# Mutating a minibinder against a rhodanese-like protein

The target was a rhodanese-like domain-containing protein from a Candidatus Competibacteraceae bacterium.

Target sequence: MSLRKIAIAVGLLLTAVAGAEPVQDIDNTQLQDLIAAGVPVIDVRTAGEWQQTGIIAGSHLMTFFDEQGKYDAQGWLQALQRIAQPDQPVALICATGGRTKAIGQFLNTQVGYQQVYNVGEGIYAWMKAGHEVVPVE

Starting binder: SEEEIERFRKRLRRLVKRLVKAKREKNAKEMIKAYAEIGRLFGKYVGDVGQVHDMLDEGIKKGLKADEIADLIFKAFEKELRKKLQ

Co-folded model of the target and the binder:
């Protein structure tokens, strides 16, 4: 990874590192910078939610809680590990940031992911700010 | 029945209290369990429990008490819930 990409991501998230928070809540600007740096974005919502709002282009669509609230944490984690290993950064997004805060803390404390970023206000704040979403296929 | 409605409401209040406590304590396993149990409680009655999760998150961010959050969510789905629990 180039020194400039590392410096940009670290510099824009310095408060996250300096704050010693195990899961870093980030805003839309920080999310844009992470995307530009090649950090994978995991959208944990349901297919119905993706269809209603669209998605952030390039997001990995990986439902955690299904439409009835059920989950398979081990299966979900196996899928995540094909995208990002515990020593690699990952950004999590849902509708409002609450589900992904819980999932992010699980990744940090139970699995050992070191750089977990939670989009703290979710995709609704992204859309409200006028940022682009794309349809799912 | 009204008895089934009241049991539903009591269970929802208990589960929301568990979620709020788990979030305050940063207990990831308990947060995930509470989200899942609240979702399962509604899953037979709503098409996608995403709205339920969103209302939980917004209520917590606003600093509402757990019972207030539970009652707001119940009211939002009351028509559907009463049809299925009657």
């Amino acid at each position: 990874m180039s020194l400039r990409k590392i410096a940009i991501a670290v510099g824009l998230l310095l408060t996250a590192v300096a704050g010693a928070e195990p899961v870093q809540d980030i805003d839309n600007t920080q999310l844009q910078d992470l995307i530009a740096a090649g950090v994978p974005v995991i959208d944990v919502r349901t297919a119905g939610e993706w269809q209603q709002t669209g998605i952030i282009a390039g997001s990995h669509l990986m439902t955690f809680f299904d439409e009835q609230g059920k989950y398979d944490a081990q299966g979900w984690l196996q899928a995540l590990q094909r995208i990002a290993q515990p020593d690699q950064p990952v950004a999590l997004i849902c509708a409002t940031g609450g589900r992904t805060k819980a999932i992010g803390q699980f990744l940090n404390t139970q699995v050992g992911y070191q750089q977990v970023y939670n989009v703290g206000e979710g995709i609704y704040a992204w859309m409200k700010a006028g940022h682009e979403v794309v349809p799912v296929e | 029945s009204e008895e089934e409605i009241e049991r539903f409401r009591k269970r929802l209040r208990r589960l929301v209290k568990r979620l709020v406590k788990a979030k305050r304590e940063k207990n990831a396993k308990e947060m995930i369990k509470a989200y899942a149990e609240i979702g399962r409680l509604f899953g037979k009655y709503v098409g996608d429990v995403g709205q339920v999760h969103d209302m939980l998150d917004e209520g917590i961010k606003k600093g509402l008490k757990a019972d207030e959050i539970a009652d707001l969510i119940f009211k939002a789905f009351e028509k559907e819930l009463r049809k299925k629990l009657q």

All structures here were computed, as was every verdict on whether a mutation strengthened, weakened or preserved binding; nothing was measured.

## Step 1: Lys33Glu

Binder Lys33, in helix 2, only grazed the target's Tyr71. Reversing its charge left predicted affinity about level, and the starting binder remained the working design. Glutamate was just as peripheral, which probably explains the indifference.

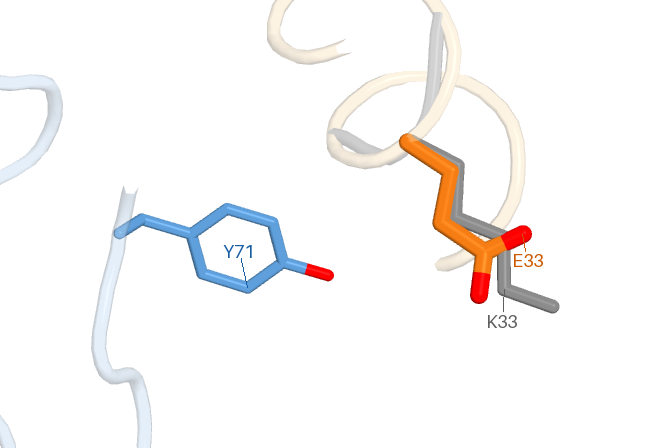
Lys33Glu beside target Tyr71, with the old side chain gray, the new one orange and target residues blue. The close-ups each come from a single predicted structure, whose polar contacts are dashed; the text goes by what most predictions agree on, which may be fewer bonds.

## Step 2: Tyr35Phe, Arg40Leu, Asp54Trp, Asp57Phe

In helix 2, Tyr35 packed against target Phe65, Gly98, Arg99 and Ala102 and hydrogen-bonded to the Gly98 backbone, while Arg40 made a backbone bond with target Gln68. In helix 3, Asp54 formed a salt bridge with target Arg99, and Asp57 bonded to target Thr96 and Gly98.

This variant was predicted to bind far worse, and could not be placed reliably on the target. Stripping out so many polar groups may have been responsible.

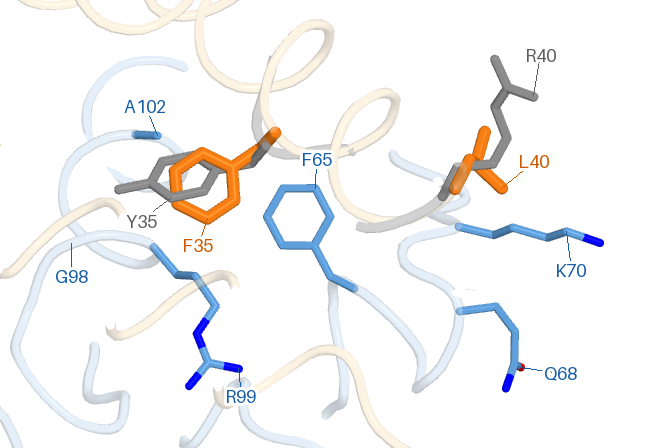
Tyr35Phe and Arg40Leu, with target Phe65, Gln68, Gly98 and Arg99.

## Step 3: Ala28Phe, Asp48Glu, Asp54Asn, Asp57Tyr

Ala28, in helix 2, rested on target Gln105 and Phe106, and the loop residue Asp48 hydrogen-bonded to target Thr46. Asp54 and Asp57 held the polar contacts just described.

The modelled interaction got much weaker. Phe28 lay against target Gln105 and Thr109, and Glu48 found no stable partner. Asn54 reduced the salt bridge to a hydrogen bond, while Tyr57 packed without aspartate's bonds. Any of these could have contributed.

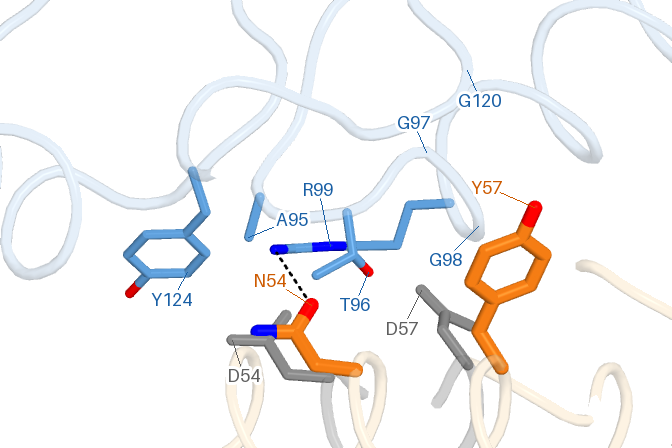
Asp54Asn and Asp57Tyr, with target Thr96, Gly97, Gly98 and Arg99.

## Step 4: Lys26Tyr

Lys26, in a binder loop, formed a salt bridge with target Glu21. Tyrosine came out roughly even in the prediction and was not kept. It merely brushed target Gln105, suggesting that the bridge had been worth little.

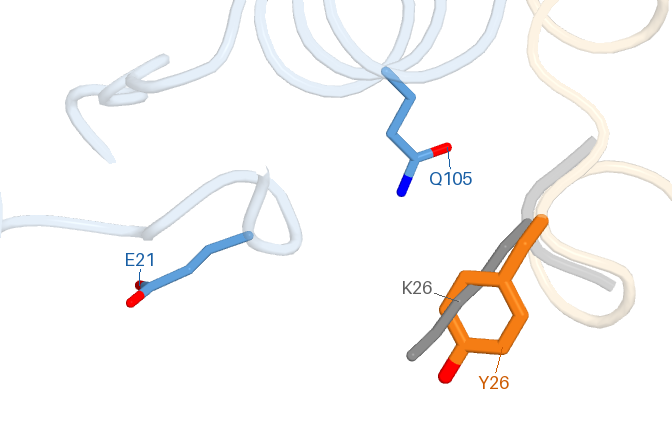
Lys26Tyr, with target Glu21 and Gln105.

## Step 5: Ile32Tyr

Binder Ile32, in helix 2, nestled among target Phe64, Phe65, Tyr71, Ala102 and Phe106. With tyrosine there, predicted affinity fell sharply. The ring reached only Tyr71 and Phe106, and binder Lys29 lost hold of target Gln110. This hydrophobic pocket apparently suited a compact, branched side chain better than a long ring with a polar tip.

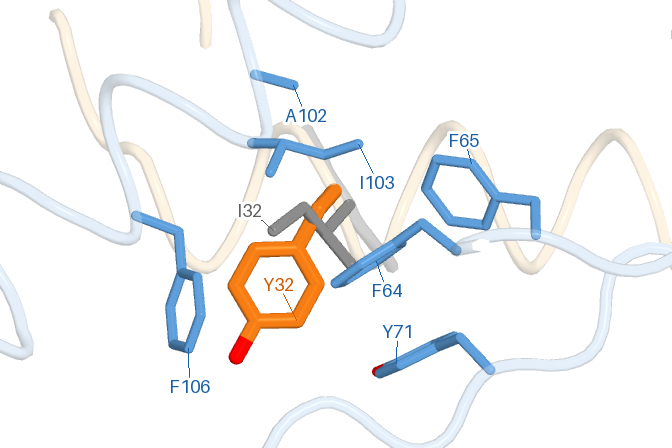
Ile32Tyr among target Phe64, Phe65, Tyr71, Ala102 and Phe106.

## Step 6: Gly39Glu, Gly47Trp, Asp48Gln, Glu58His

Binder Gly39 and Gly47 skimmed the target loop around Gln68, Asp48 bonded to target Thr46, and Glu58 lightly touched target Thr96.

The calculation strongly disfavored the set. Glu39 gained a salt bridge to target Arg99 but sat near the like-charged Glu49, and the other new side chains made little contact. Binder Tyr35 and Val49 lost their bonds to the target backbone, so the added bulk may have unseated the binder.

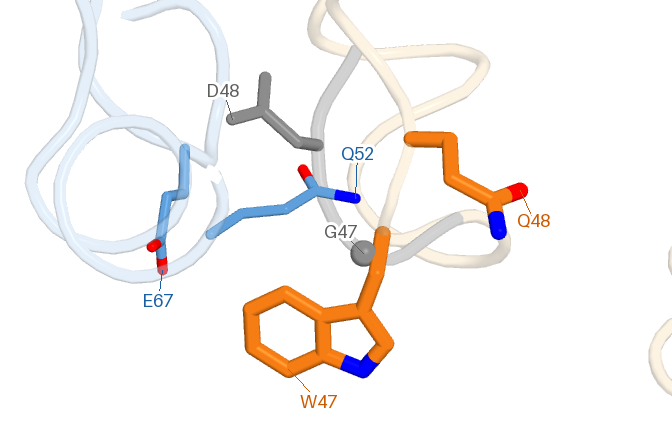
Asp48Gln and Gly47Trp near target Gln52 and Glu67, with the old binder laid onto the new pose.

## Step 7: Lys29Met, Lys33Pro, Gly47Glu, Asp48Ser

Binder Lys29 hydrogen-bonded to target Gln110, and Asp48 to target Thr46. Lys33 and Gly47 were marginal contacts.

The variant came out behind in the prediction. Met29 still packed on Gln110, but Ser48 gave up the Thr46 bond and Glu47 sat near the acidic target Glu67. Proline may also have strained helix 2, though no single cause was isolated.

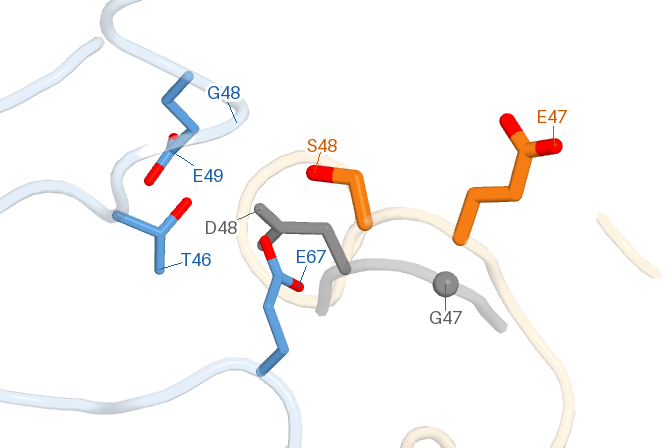
Asp48Ser and Gly47Glu, with target Thr46, Glu49 and Glu67.

## Step 8: His53Tyr

His53, in binder helix 3, packed against target Phe65 and Arg99. The tyrosine variant was predicted to bind better and became the working design. Tyr53 kept the same partners, and binder Glu58 settled onto target Thr96. A larger aromatic ring plausibly covered the phenylalanine and the arginine's flat end more fully.

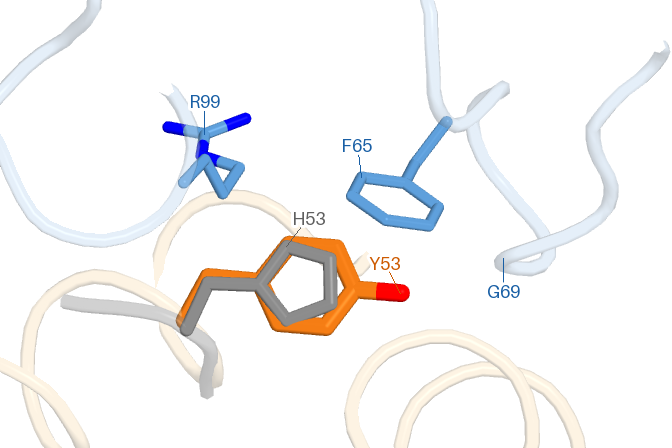
His53Tyr, with target Phe65, Gly69 and Arg99.

## Step 9: Lys26Arg, Ala36Arg, Arg40Glu, Lys61Tyr

Binder Lys26 paired with target Glu21, Ala36 packed on target Phe65 and Tyr71, and Arg40 now only skirted target Gln68 and Gly69. Lys61, in helix 3, bonded to the backbones of target Thr96 and Gly120 and paired with Glu121.

Predicted affinity dropped steeply. Arg26 lost its bridge, Glu40 met target Lys70, and Tyr61 replaced polar bonds with packing. Arg36 kept alanine's partners, but its bulk may have shifted neighboring Tyr35, whose hydrogen bond moved from target Gly98 to Arg99.

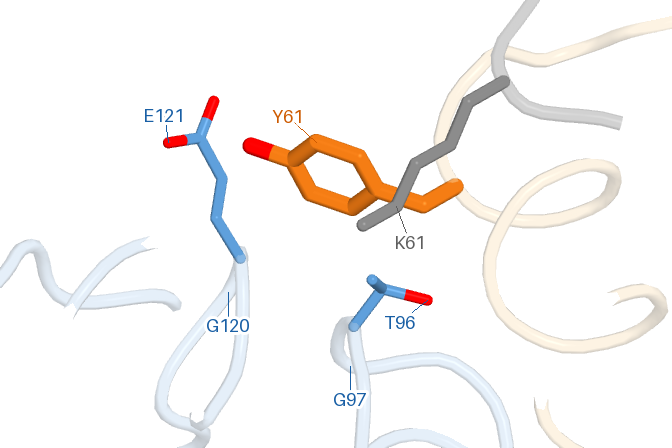
Lys61Tyr, with target Thr96, Gly120 and Glu121.

## Step 10: Lys29Leu

Binder Lys29 leaned on target Gln110. Leucine made no real difference to the modelled interaction, so lysine stayed. Leu29 also reached target Phe106, but extra hydrophobic contact here evidently bought little.

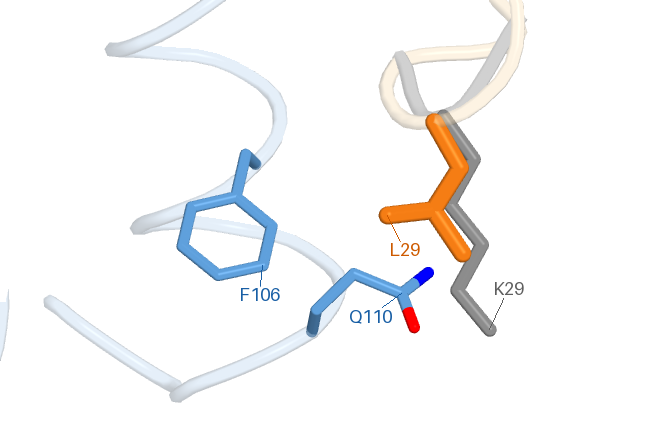
Lys29Leu, with target Phe106 and Gln110.

## Step 11: Lys26Tyr, Tyr35Asp, Val49Ile, Lys61Glu

Binder Lys26 and Lys61 paired with target glutamates, Tyr35 lay between target Phe65 and Ala102, and Val49 packed on target Glu67 and Gln68, bonding backbone to backbone with Glu67.

The combination fell far behind in the prediction, with no trustworthy pose. Lys26Tyr had been harmless alone. Likelier causes were swapping the well-packed ring at 35 for a charge and putting an acid beside target Glu121.

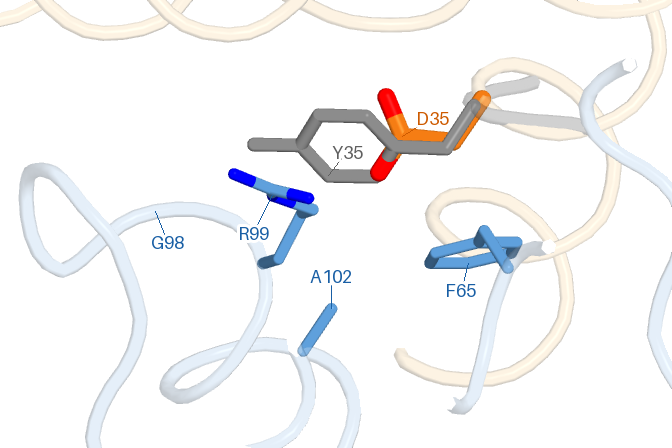
Tyr35Asp near target Phe65, Gly98, Arg99 and Ala102, with the variant laid onto the earlier design's pose.

## Step 12: Lys23His

From binder helix 1, Lys23 hydrogen-bonded to the backbone of target Gly98. Histidine weakened the modelled interaction. It made no lasting contact, probably because it lacked lysine's reach.

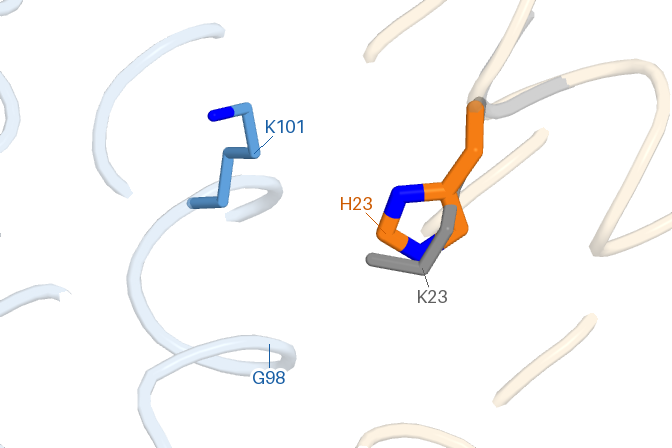
Lys23His, with target Gly98 and Lys101.

## Step 13: Ala28Tyr

Binder Ala28 sat against target Gln105 and Phe106. Tyrosine was heavily disfavored by the calculation. It packed on Ala102 and Gln105 instead, while binder Tyr35 lost its Gly98 bond and its contact with Ala102. The ring seemed to wedge helix 2 out of place, as Phe28 may have done in step 3.

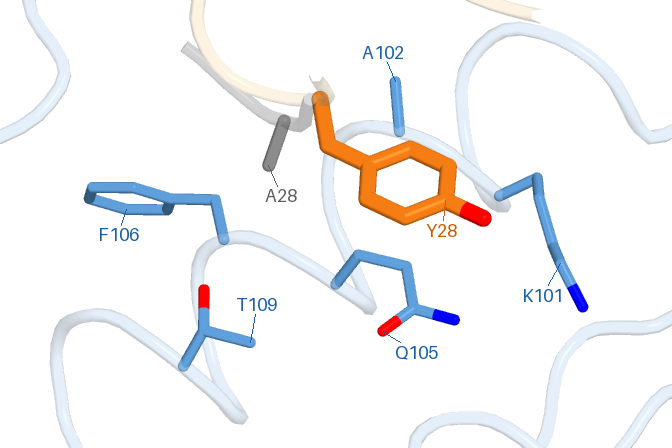
Ala28Tyr, with target Ala102, Gln105 and Phe106.

## Step 14: Tyr53Phe

Binder Tyr53 packed on target Phe65 and Arg99. Removing its hydroxyl left predicted binding essentially unchanged, and tyrosine was retained. Phe53 made the same contacts, implying that the gain in step 8 came from the ring.

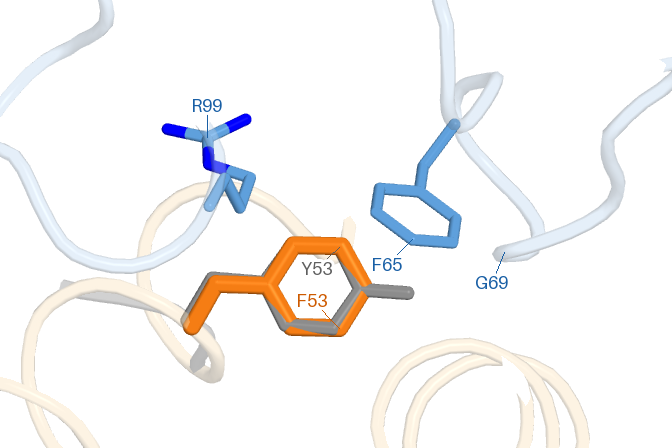
Tyr53Phe, with target Phe65, Gly69 and Arg99.

## Step 15: Ile32Thr, Tyr35Glu, Arg40Val, Glu58Lys

Binder Ile32 and Tyr35 covered the hydrophobic patch around target Phe65 and Ala102. Arg40 lay near target Gln68, and Glu58 rested on target Thr96.

The variant was predicted to bind much worse, and its placement was uncertain. Making both 32 and 35 smaller and more polar probably removed the heart of the interface.

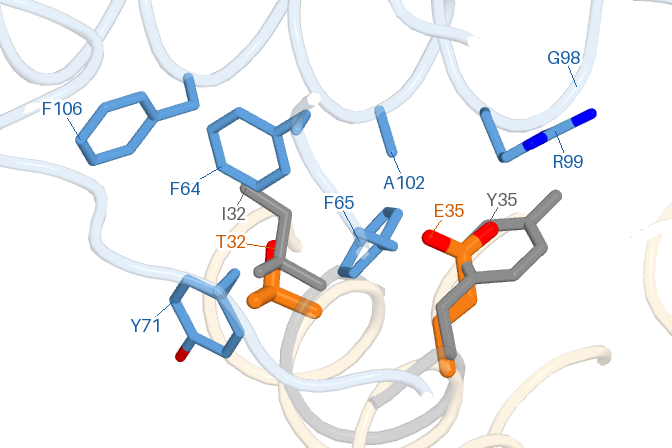
Ile32Thr and Tyr35Glu near target Phe64, Phe65, Tyr71 and Ala102, with the variant laid onto the earlier design's pose.

## Step 16: Lys26Glu, Ala28Pro, Ala36Ser, Glu58Ile

Binder Lys26 paired with target Glu21, and Ala28 touched target Gln105 and Phe106. Ala36 packed on target Phe65 and Tyr71, and Glu58 on target Thr96.

Predicted affinity rose, and all four mutations entered the working design. Glu26 abandoned the salt bridge, while Pro28, Ser36 and Ile58 kept their predecessors' partners. Ser36 added a hydrogen bond to the target's Gly69 backbone, and binder Arg40 packed against target Lys70. The new bond may have helped, as might a compact proline near the start of helix 2, but none of the mutations was tested alone.

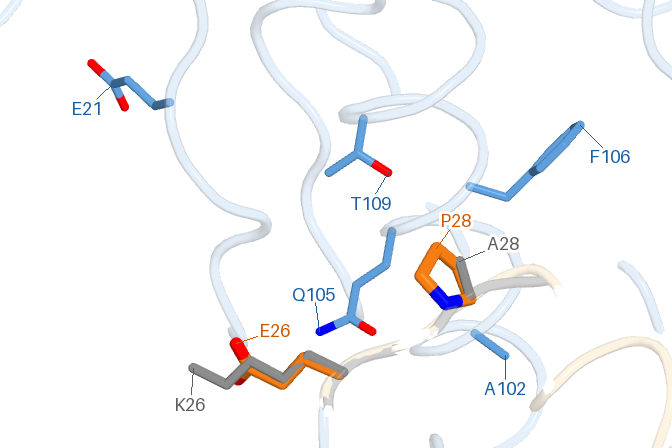
Ala28Pro and Lys26Glu, with target Glu21, Gln105 and Phe106.

## Step 17: Ser36Lys, Gly47Ala, Asp57Tyr, Lys61Arg

Binder Ser36 bonded to target Gly69, Gly47 grazed target Glu67 and Gln68, Asp57 bonded to target Thr96, and Lys61 to the Thr96 and Gly120 backbones.

The modelled interaction became far weaker. Lys36 kept only target Tyr71, and Ala47 remained marginal. Tyr57 and Arg61 both lost their bonds to Thr96, although Arg61 gained a salt bridge with target Glu121. Larger side chains probably fitted poorly against these target loops.

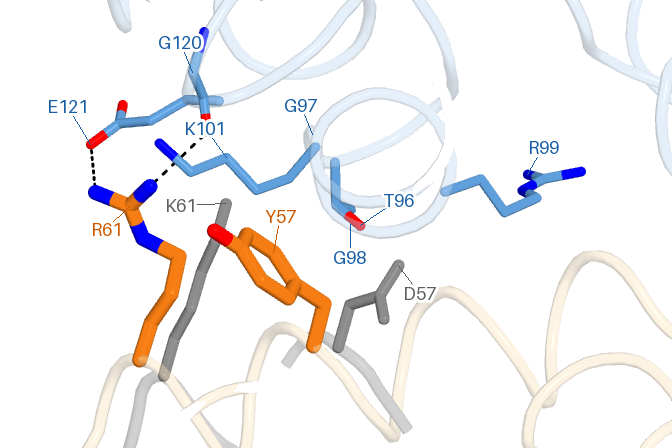
Asp57Tyr and Lys61Arg, with target Thr96, Gly98, Gly120 and Glu121.

## Step 18: Gly50Ser

Gly50, in binder helix 3, scarcely touched target Glu49 and Arg99. The calculation had no clear preference, so glycine stayed. Ser50 packed on Glu49, but binder Asp54 lost a hydrogen bond to target Tyr124, perhaps offsetting any gain.

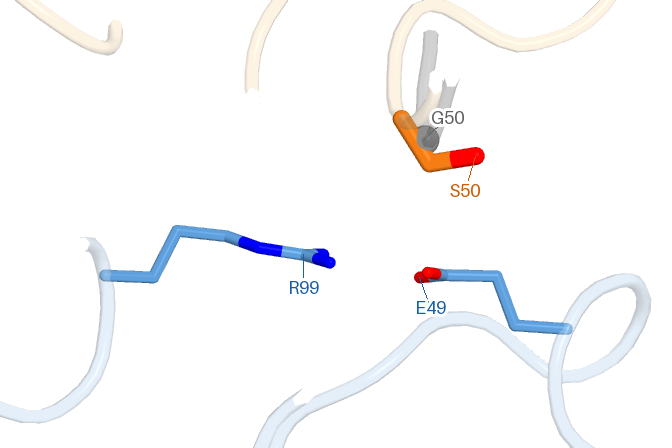
Gly50Ser, with target Glu49 and Arg99.

## Step 19: Gly47Asp

Binder Gly47 lay just beside target Glu67 and Gln68. With aspartate, predicted affinity held about steady, and the working design stood. Asp47 bonded to Gln68 through its backbone, so the side chain itself seemed to add little.

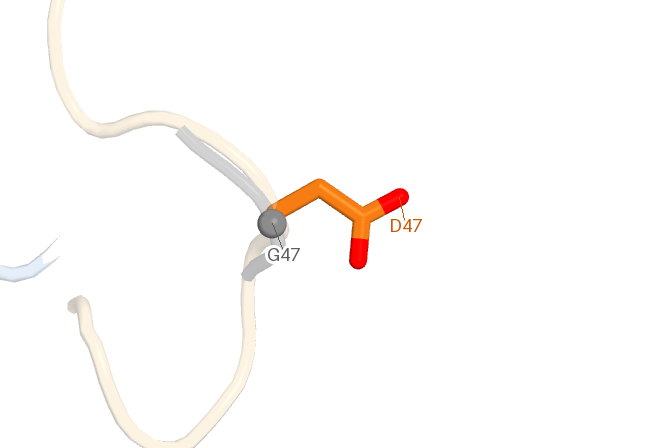
Gly47Asp, with no target residue close enough to be drawn.

## The final design

The best design came from step 16 and was predicted to bind better than the start, with a confidently modelled interface. It carried Lys26Glu, Ala28Pro, Ala36Ser, His53Tyr and Glu58Ile.

Final binder: SEEEIERFRKRLRRLVKRLVKAKREENPKEMIKAYSEIGRLFGKYVGDVGQVYDMLDIGIKKGLKADEIADLIFKAFEKELRKKLQ

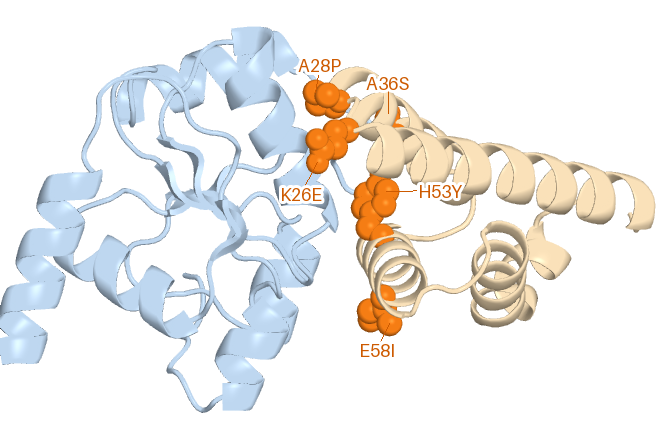
The whole final complex, with the target pale blue, the binder pale orange and side chains that differ from the start as orange spheres.

## What this target wants

The predictions favored a snug hydrophobic center. That meant isoleucine at binder position 32, in the target's aromatic pocket, and tyrosine or phenylalanine at 53, against target Phe65 and Arg99. Tyr35 appeared central too, though it was only ever changed alongside other residues. Small side chains suited 28 and, less certainly, 36.

Around that center, the calculation favored keeping binder Lys23 within reach of the target's Gly98 backbone. Asp48, Asp54, Asp57 and Lys61 supplied polar contacts to target Thr46, Arg99, Thr96 and Gly120, and every variant altering them fared worse, although none isolated their roles. Binder Val49 held target Glu67 through a backbone bond. Positions 26, 29, 33, 47 and 50 tolerated the single mutations tried.

The predictions argued most clearly against large rings at 28 or 32. Combined mutations also cautioned against acids at 35, long side chains at 36, and trading the polar contacts of helix 3 for aromatic bulk.